# A Nanobody Against a Bacterial DinB-like Domain: Substitutions in CDR2 and CDR3

The target is a DinB-like domain-containing protein from Bacteria.

Target sequence: MQRTLLLDMLAQNELTCSFALNRITAENSRLRLTETSASVGFIYRHLAETMLLFGTFFGIPTNVQNTTMGRTDEGAVYDLAESHQLLADGYAQFRKLVETTPDDAWLQPIDTPFFGTVSWGRLFGHVLFHNAHHTGQIAMALAHGTELR

Starting nanobody, the first baseline: DVQLVESGGGLVHPGGSLRLSCAASGRTSSIAAVGWFRQAPGKDREFVAAIDWNNGFPYYADSVQGRFTISRDNDKNSVYLQMNSLKPEDTAVYYCAAIVNPPRVRRPERYNYWGRGTQVTVSS

The predicted pose of the binder on its target:
Amino acid sequence: MQRTLLLDMLAQNELTCSFALNRITAENSRLRLTETSASVGFIYRHLAETMLLFGTFFGIPTNVQNTTMGRTDEGAVYDLAESHQLLADGYAQFRKLVETTPDDAWLQPIDTPFFGTVSWGRLFGHVLFHNAHHTGQIAMALAHGTELR
Amino acid sequence: DVQLVESGGGLVHPGGSLRLSCAASGRTSSIAAVGWFRQAPGKDREFVAAIDWNNGFPYYADSVQGRFTISRDNDKNSVYLQMNSLKPEDTAVYYCAAIVNPPRVRRPERYNYWGRGTQVTVSS
Repeated sequence: MQRTLLLDMLAQNELTCSFALNRITAENSRLRLTETSASVGFIYRHLAETMLLFGTFFGIPTNVQNTTMGRTDEGAVYDLAESHQLLADGYAQFRKLVETTPDDAWLQPIDTPFFGTVSWGRLFGHVLFHNAHHTGQIAMALAHGTELR
Repeated sequence: DVQLVESGGGLVHPGGSLRLSCAASGRTSSIAAVGWFRQAPGKDREFVAAIDWNNGFPYYADSVQGRFTISRDNDKNSVYLQMNSLKPEDTAVYYCAAIVNPPRVRRPERYNYWGRGTQVTVSS
């Protein structure tokens, strides 16, 4: 069944991302890989906000405010516990989406502002790839980044 | 029980600009998105643009991308369509519409509430 497969993919995405995300601290959240890249803290908030914001395309409402998508990191400091909570909320919402969505819906069309009209499954896949992509950026910044002035 | 009222239509020369407004009232908290559709004589209603009611993300038809800009005010009671570089092919009645349940914001048949329309004429 597609539900079991998608739940397994979501669980593996969460596990794989956790190896880097669990290393974030208030101190290292200020690291940037380059002087023009965003900080660890900004990227982490962006990852979590984007999960919740993309849920709205599936019809899942959210109170999250977009402070990162389409925006430049101008030095805002993001509370780490709050970012952890937003990410947990994101995974919980997508787990619920998969648990309550009929198997045949995943091939149906969904309209997006960024990718035009794609399948539900393809948009779900984008969420997983987006998480992994930004977790990779975080891992590199944690390993090789510096604080900027 | 959402009411939508369009305004700002009119006659303009090719290359000109118009700004359409859509005032929403009633139970607007139920809205997921507001869209603009247009209908030329003898044609079906076609999608022009939409904006997510909560997060403000815009959607555009390919035919208007780069020329039209959809926006909303901060209190979410009004939606605007700035139409630049207008062409004779843009001539139509423009309708504001609201959808309660995504995910098909580009599909007119999925919209729950409709305005009466405002005429836009681009005359050479």

The structures described here, and every gain, loss or absence of change reported for them, were computed, not measured. Residues are numbered sequentially along each chain.

## F57E with Y59A

The first variant combined F57E and Y59A, both in CDR2 of the nanobody. It was predicted to bind far more weakly than the baseline, which stayed unchanged. In the baseline, binder Phe57 lay against target Leu53, Phe57, Met69, Pro113 and Phe114, while binder Tyr59 packed against target Asp111, Thr112 and Pro113. The model found no reliable placement for the variant, so its new contacts could not be read. A likely reason is that Glu57 would bring a negative charge into a largely hydrophobic patch. Y59A also removed a large aromatic side chain, and the pair does not show how much each change cost.

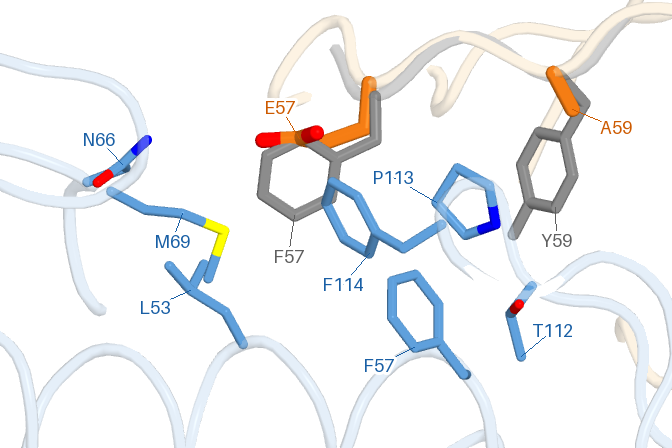
F57E and Y59A laid onto the earlier design's pose, with the old side chains gray, the new ones orange and target residues, including Leu53, Phe57, Met69 and Pro113, blue. In every panel, a dashed line is a polar contact in that particular model; the text follows the consensus of the predictions, so the two can differ.

## F57R with V105K

This variant joined F57R in CDR2 to V105K in CDR3. The model ranked it far worse than the baseline, so Phe57 and Val105 were retained. Phe57 had filled the hydrophobic patch described above, and Val105 had contributed a hydrogen bond from its backbone to target Asp111. Neither replacement could be placed with confidence. Arginine is long and charged, which probably suits the surroundings of Phe57 poorly. The role of Lys105 is less clear: the listed contact of Val105 came from its backbone, and a positive charge near Asp111 would not be expected to clash. The two effects were not separated.

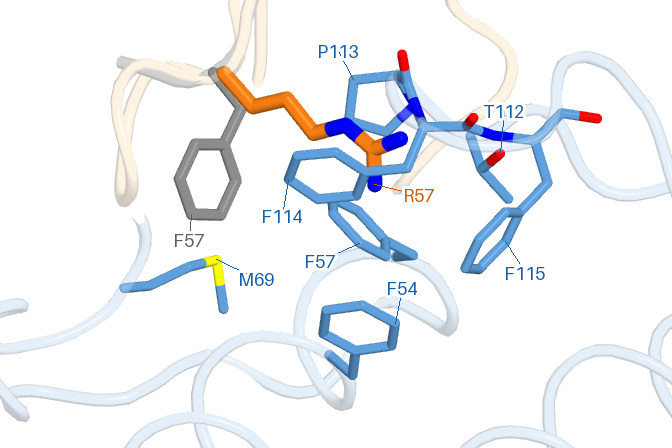
F57R laid onto the earlier design's pose, near target Phe57, Met69, Pro113 and Phe114.

## P103I with R106L

Here two CDR3 residues changed together, P103I and R106L. The variant was predicted to be strongly deleterious and was not carried forward. Pro103 had packed against target Ile110 and Trp120 and shared a backbone-to-backbone hydrogen bond with Asp111. Ile103 kept only the packing against Trp120. Leu106 retained what Arg106 had provided, a backbone hydrogen bond to Asp111 and packing against that residue. Elsewhere, binder Phe57 lost its contact with target Phe114, and binder Arg104 no longer packed against Asp111. The lost contacts around position 103 may explain part of the decline, but R106L also removed a positive charge near Asp111, so neither substitution can be blamed alone.

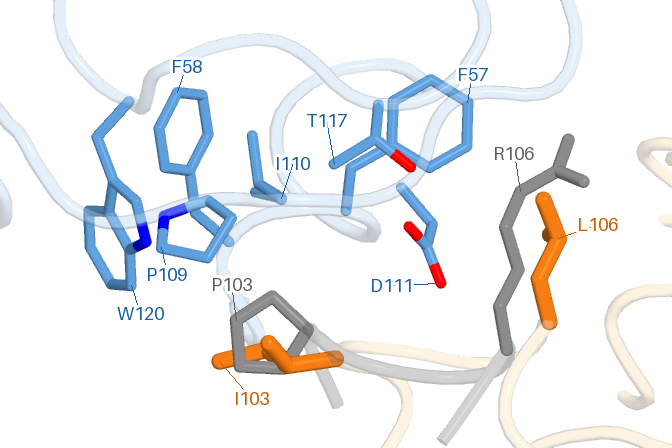
P103I and R106L beside target Ile110, Asp111 and Trp120.

## P58H

P58H was a single substitution in CDR2, and its predicted effect was neutral. The baseline kept Pro58. Proline at this position made only marginal contact with target Pro113, and histidine did the same. With so little of either side chain engaged, the model's indifference is unsurprising: position 58 appeared to sit at the margin of the interface.

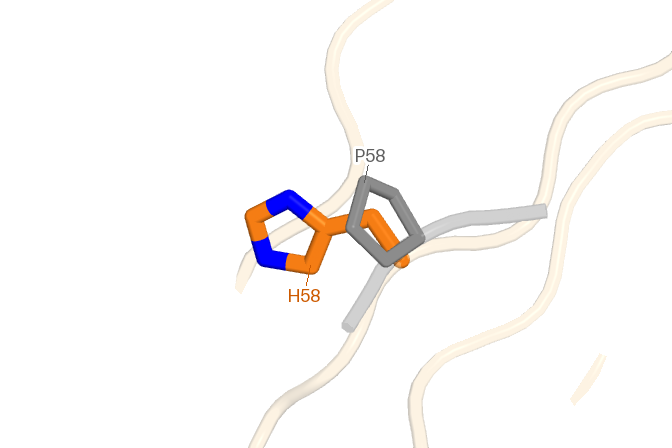
P58H, with no target residue close enough to be drawn.

## F57L with R106S

The next variant paired F57L in CDR2 with R106S in CDR3. It was far less likely to bind, by the model, and the baseline again stood. Phe57 had packed across Leu53, Phe57, Met69, Pro113 and Phe114 of the target; Arg106 had packed against Asp111 and hydrogen-bonded to it through its backbone. No dependable pose emerged for the pair. Leucine is hydrophobic, so a clash of polarity cannot be the explanation at position 57, but it is smaller than phenylalanine and has no aromatic ring, which may have left the patch less well covered. Serine, in turn, lacks arginine's charge and reach. Either loss, or both, could have mattered.

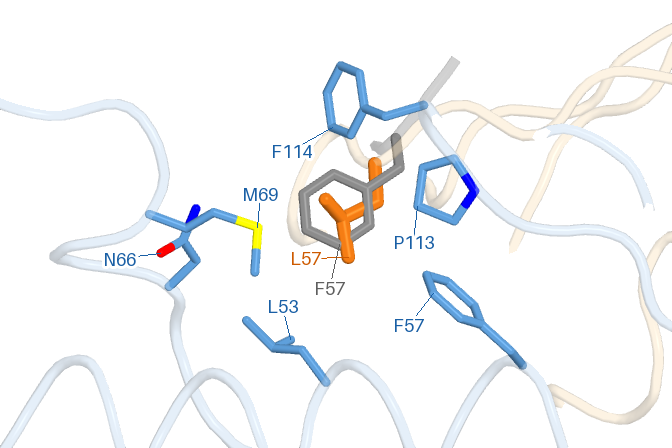
F57L near target Leu53, Phe57, Met69, Pro113 and Phe114.

## Y59I

Y59I tested CDR2 position 59 alone. Predicted binding was weaker, by a plain margin, and Tyr59 remained in the baseline. Ile59 still packed against the same three target residues, Asp111, Thr112 and Pro113, so the list of contacts does not account for the decline. Isoleucine does lack tyrosine's aromatic ring and polar hydroxyl, and losing these in a setting that includes both Asp111 and Pro113 is a plausible cause.

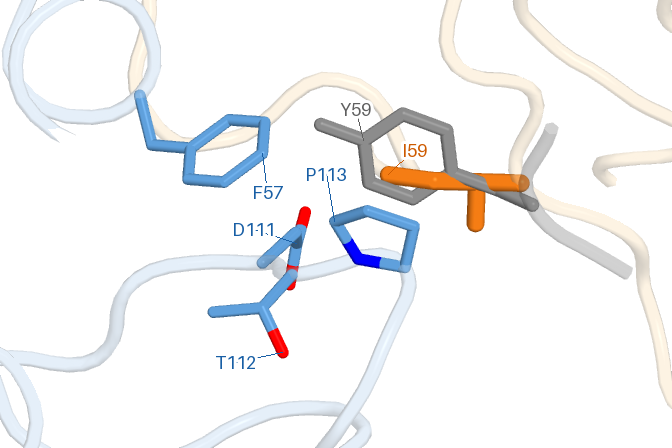
Y59I beside target Asp111, Thr112 and Pro113.

## N55R

N55R, another single substitution in CDR2, ranked worse than the baseline and was set aside. Asn55 had formed a hydrogen bond with target Thr56. Arg55 gave that up but gained others: it packed against target Leu53 and Asn63, and its side chain hydrogen-bonded to the backbone of Thr62. By contact count alone this might look like an improvement, yet the model did not favor it. The contacts do not explain why; they show only that a longer, charged side chain with more partners need not help.

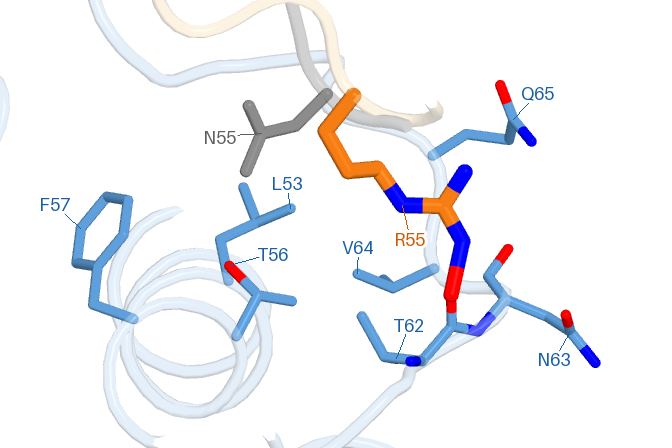
N55R near target Leu53, Thr56, Thr62 and Asn63.

## P58D with V105K

P58D in CDR2 was combined with V105K in CDR3. The pair was predicted to bind much more weakly, leaving the baseline as it was. Pro58 had only grazed target Pro113, whereas Val105 had supplied its backbone hydrogen bond to Asp111. The variant's pose was too uncertain to show what replaced these contacts. V105K had now appeared in two variants with large predicted losses, each time with a different partner. That raises suspicion about Lys105 without proving it, and the contacts offer no clear reason.

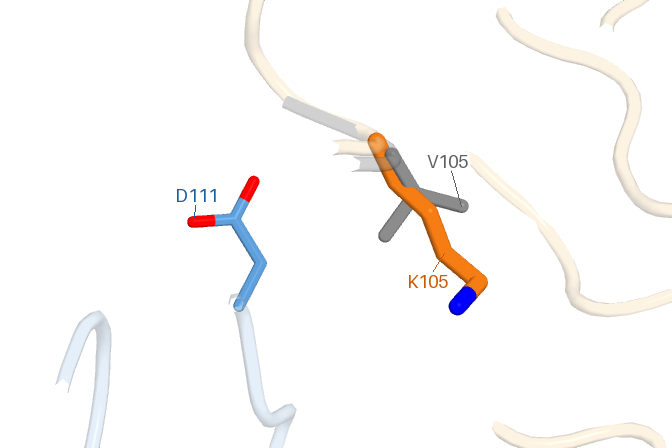
V105K beside target Asp111.

## N54I with R107E

This variant carried N54I in CDR2 and R107E in CDR3. The model placed it far below the baseline, and neither substitution was kept. Asn54 had no steady contact with the target, and Arg107 only brushed Asp111. No trustworthy arrangement was found for Ile54 or Glu107. One reasonable inference is that Glu107 would put a negative charge near the negatively charged Asp111. The part played by Ile54 remains unknown.

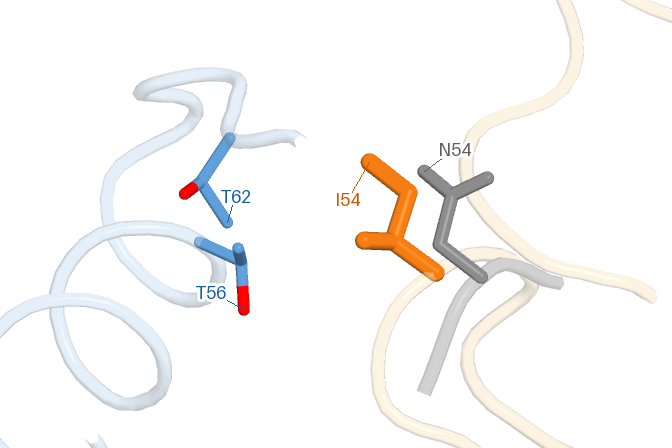
N54I, with target Thr56 and Thr62 nearby.

## F57W

F57W replaced one aromatic CDR2 residue with a larger one. The model ranked it better than the baseline, so Trp57 was carried forward into a new baseline. Trp57 packed against the same target residues as Phe57 had: Leu53, Phe57, Met69, Pro113 and Phe114. The hydrogen bond between binder Asn55 and target Thr56 disappeared, but this did not cancel the predicted gain. Since the partners were unchanged, the likeliest source of improvement is tryptophan's larger aromatic surface, which can cover more of a hydrophobic patch.

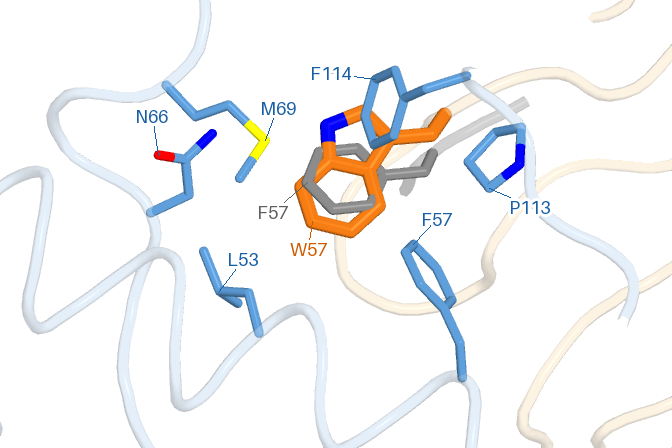
F57W against target Leu53, Phe57, Met69, Pro113 and Phe114.

## Y59W

Made in the Trp57 background, Y59W changed CDR2 position 59 alone. It was predicted to be strongly deleterious, and Tyr59 stayed. On paper the contacts increased: Trp59 kept Asp111, Thr112 and Pro113, added packing against target Phe57, and hydrogen-bonded through its side chain to the backbone of Asp111. Binder Trp57 also gained contact with target Phe54. These additions do not explain the poor result. They do show that an aromatic ring at position 59 was not enough by itself; tryptophan's greater bulk may have been poorly tolerated.

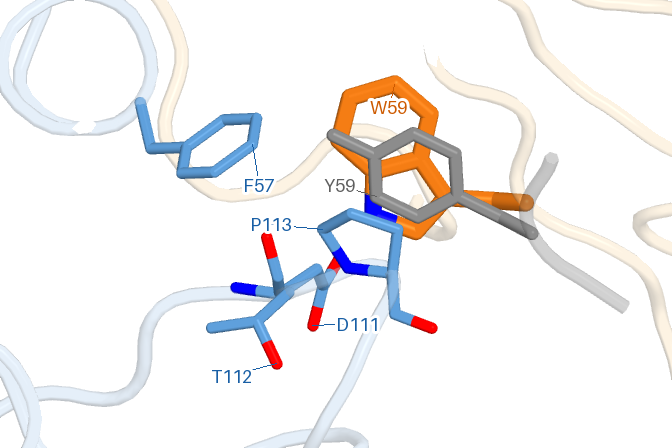
Y59W beside target Phe57, Asp111, Thr112 and Pro113.

## P102S with V105I

Two CDR3 substitutions, P102S and V105I, were made together. Predicted binding was far weaker, and both original residues were retained. In the current baseline, Pro102 made slight contact with target Thr56, Phe57 and Gly59, while Val105 held its backbone hydrogen bond to Asp111. The model could not settle the position of either replacement. V105I is a conservative change in polarity, and P102S exchanges a rigid residue for a more flexible, polar one. Altered loop behavior is possible, but the contacts cannot establish it or divide the loss between the two.

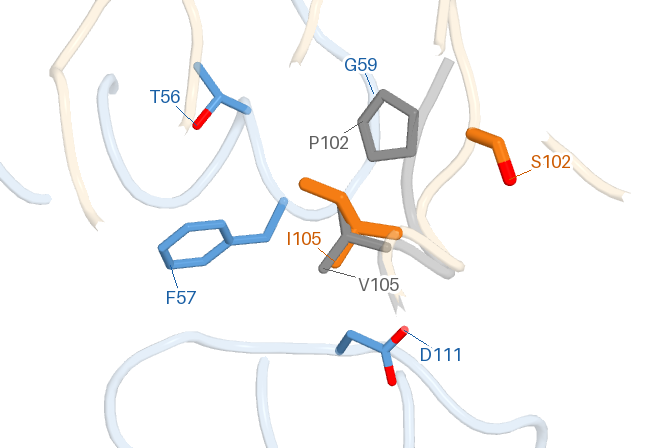
P102S and V105I near target Thr56, Phe57, Gly59 and Asp111.

## N55I with Y59N

N55I and Y59N altered two CDR2 positions at once. The variant was much less likely to bind, by the model, and the baseline was unchanged. With Trp57 present, Asn55 only lightly touched target Leu53 and Asn66. Tyr59 was the more engaged of the two, packing against Asp111, Thr112 and Pro113. The pose for the double variant was unreliable. Asparagine is smaller than tyrosine and not aromatic, so it probably could not replace that packing, although Ile55 may also have contributed to the loss.

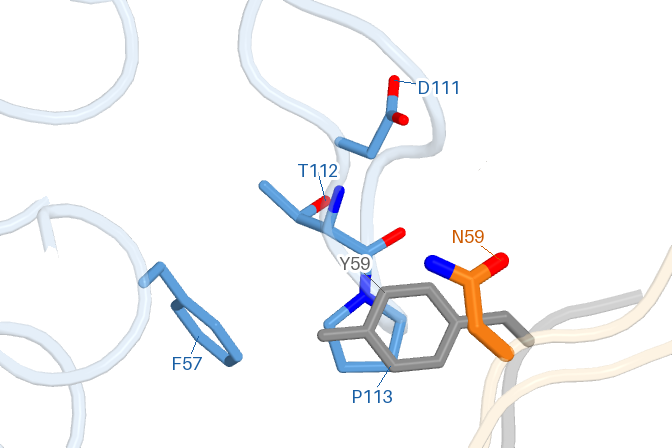
Y59N beside target Asp111, Thr112 and Pro113.

## Y59E

Y59E, a single CDR2 substitution, was ranked far worse than the baseline and was not adopted. Tyr59 had rested against target Asp111, Thr112 and Pro113; no convincing placement was obtained for Glu59. The simplest inference is electrostatic: glutamate would bring a negative charge close to Asp111, which is also negative, while giving up tyrosine's aromatic surface.

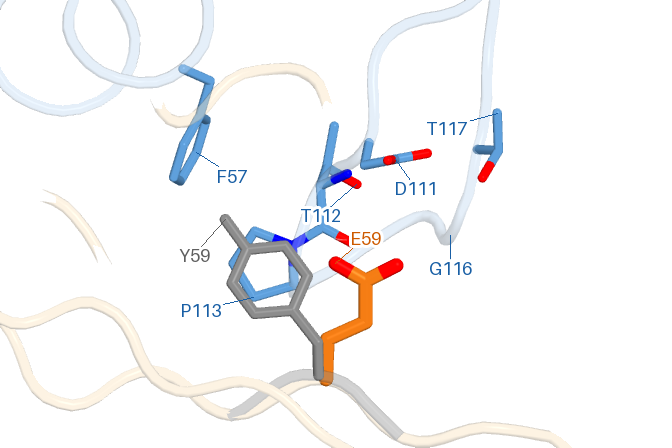
Y59E laid onto the earlier design's pose, near target Asp111, Thr112 and Pro113.

## P102E with R104H

P102E and R104H changed two CDR3 residues. The combination was predicted to weaken binding greatly, so Pro102 and Arg104 remained. Pro102 had made light contacts with target Thr56, Phe57 and Gly59. Arg104 was more deeply involved, packing against Pro109 and Asp111 and forming a salt bridge with Asp111. The variant yielded no pose firm enough to interpret. Histidine is shorter than arginine and often uncharged, so it would probably be a weaker partner for Asp111, but Glu102 introduced a negative charge of its own and the two effects remain entangled.

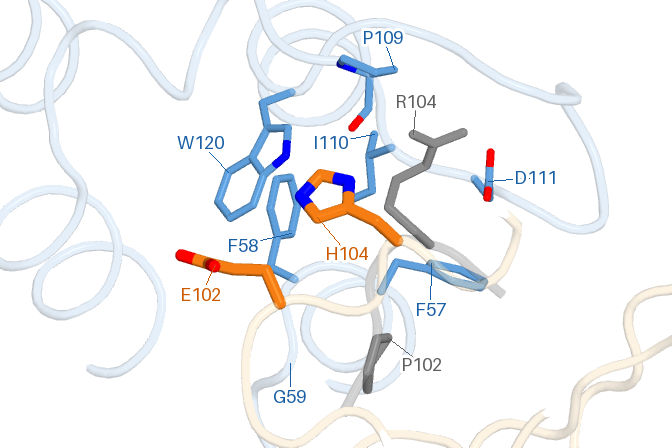
P102E and R104H near target Gly59, Pro109, Asp111 and Trp120.

## P58R with P103Y

This variant combined P58R in CDR2 with P103Y in CDR3. Predicted binding was stronger than the baseline, and both substitutions were carried forward. Arg58, like Pro58, made only marginal contact with target Pro113. Tyr103 changed more: it kept the packing against Ile110 and Trp120, added Phe58, and formed a hydrogen bond with Trp120, although the former backbone-to-backbone bond with Asp111 was no longer seen. Elsewhere, binder Trp57 and Pro102 packed against target Thr56, and binder Asn101 hydrogen-bonded to the backbone of Gly59. Tyrosine's aromatic ring and polar hydroxyl suit these new contacts, making P103Y the likelier contributor, but the pair was never split.

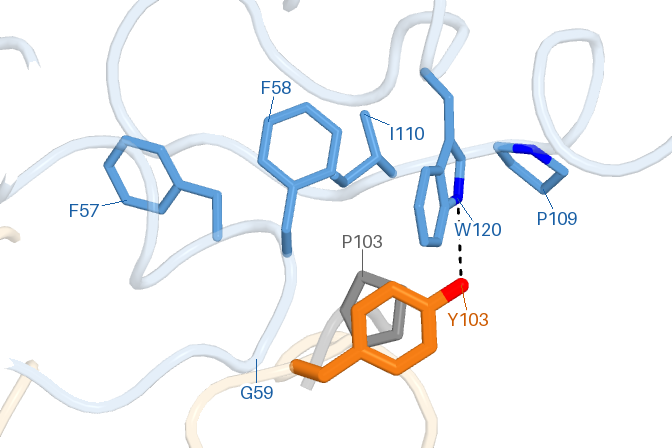
P103Y against target Phe58, Ile110 and Trp120.

## The best design

The best design overall was this last variant, carrying F57W, P58R and P103Y. It was predicted to bind far better than the starting nanobody, with a confidently modelled interface.

Final nanobody: DVQLVESGGGLVHPGGSLRLSCAASGRTSSIAAVGWFRQAPGKDREFVAAIDWNNGWRYYADSVQGRFTISRDNDKNSVYLQMNSLKPEDTAVYYCAAIVNPYRVRRPERYNYWGRGTQVTVSS

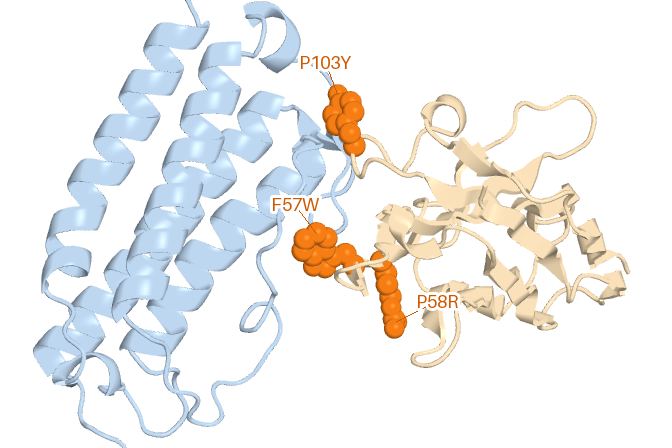
The whole final complex, with the target pale blue, the binder pale orange and the side chains that differ from the start, at positions 57, 58 and 103, shown as orange spheres.

## What this target wants from a binder

The predictions favor a binder that covers the hydrophobic patch formed by target Leu53, Phe57, Met69, Pro113 and Phe114 with a large aromatic side chain. At binder position 57, tryptophan outranked phenylalanine in a clean comparison. Glutamate, arginine and leucine all accompanied large losses, though always with a second substitution.

Position 59 favors tyrosine. Isoleucine, tryptophan and glutamate each ranked worse when tested alone, so neither hydrophobicity nor aromaticity is sufficient there. Alanine and asparagine also fared badly, but in pairs.

In CDR3, the predictions favor tyrosine at position 103, facing target Phe58, Ile110 and Trp120, with the caution that it arrived alongside P58R. Around target Asp111, they support keeping Arg104 for its salt bridge, and Arg106, which in the final model also formed a salt bridge with Asp111 and a side-chain hydrogen bond to the backbone of Thr112. Val105 is best left alone: both lysine and isoleucine appeared only in variants with large losses, although always in company. Pro102 deserves the same caution.

Position 58 is more permissive, since histidine was neutral and arginine was compatible with a gain; aspartate occurred only in a losing pair. At position 55, asparagine is favored over arginine.

What to avoid, above all, is added negative charge near Asp111, clearest in Y59E, and charge in the hydrophobic patch. Extra contacts are not a safe guide on their own: N55R and Y59W both gained them and still ranked worse.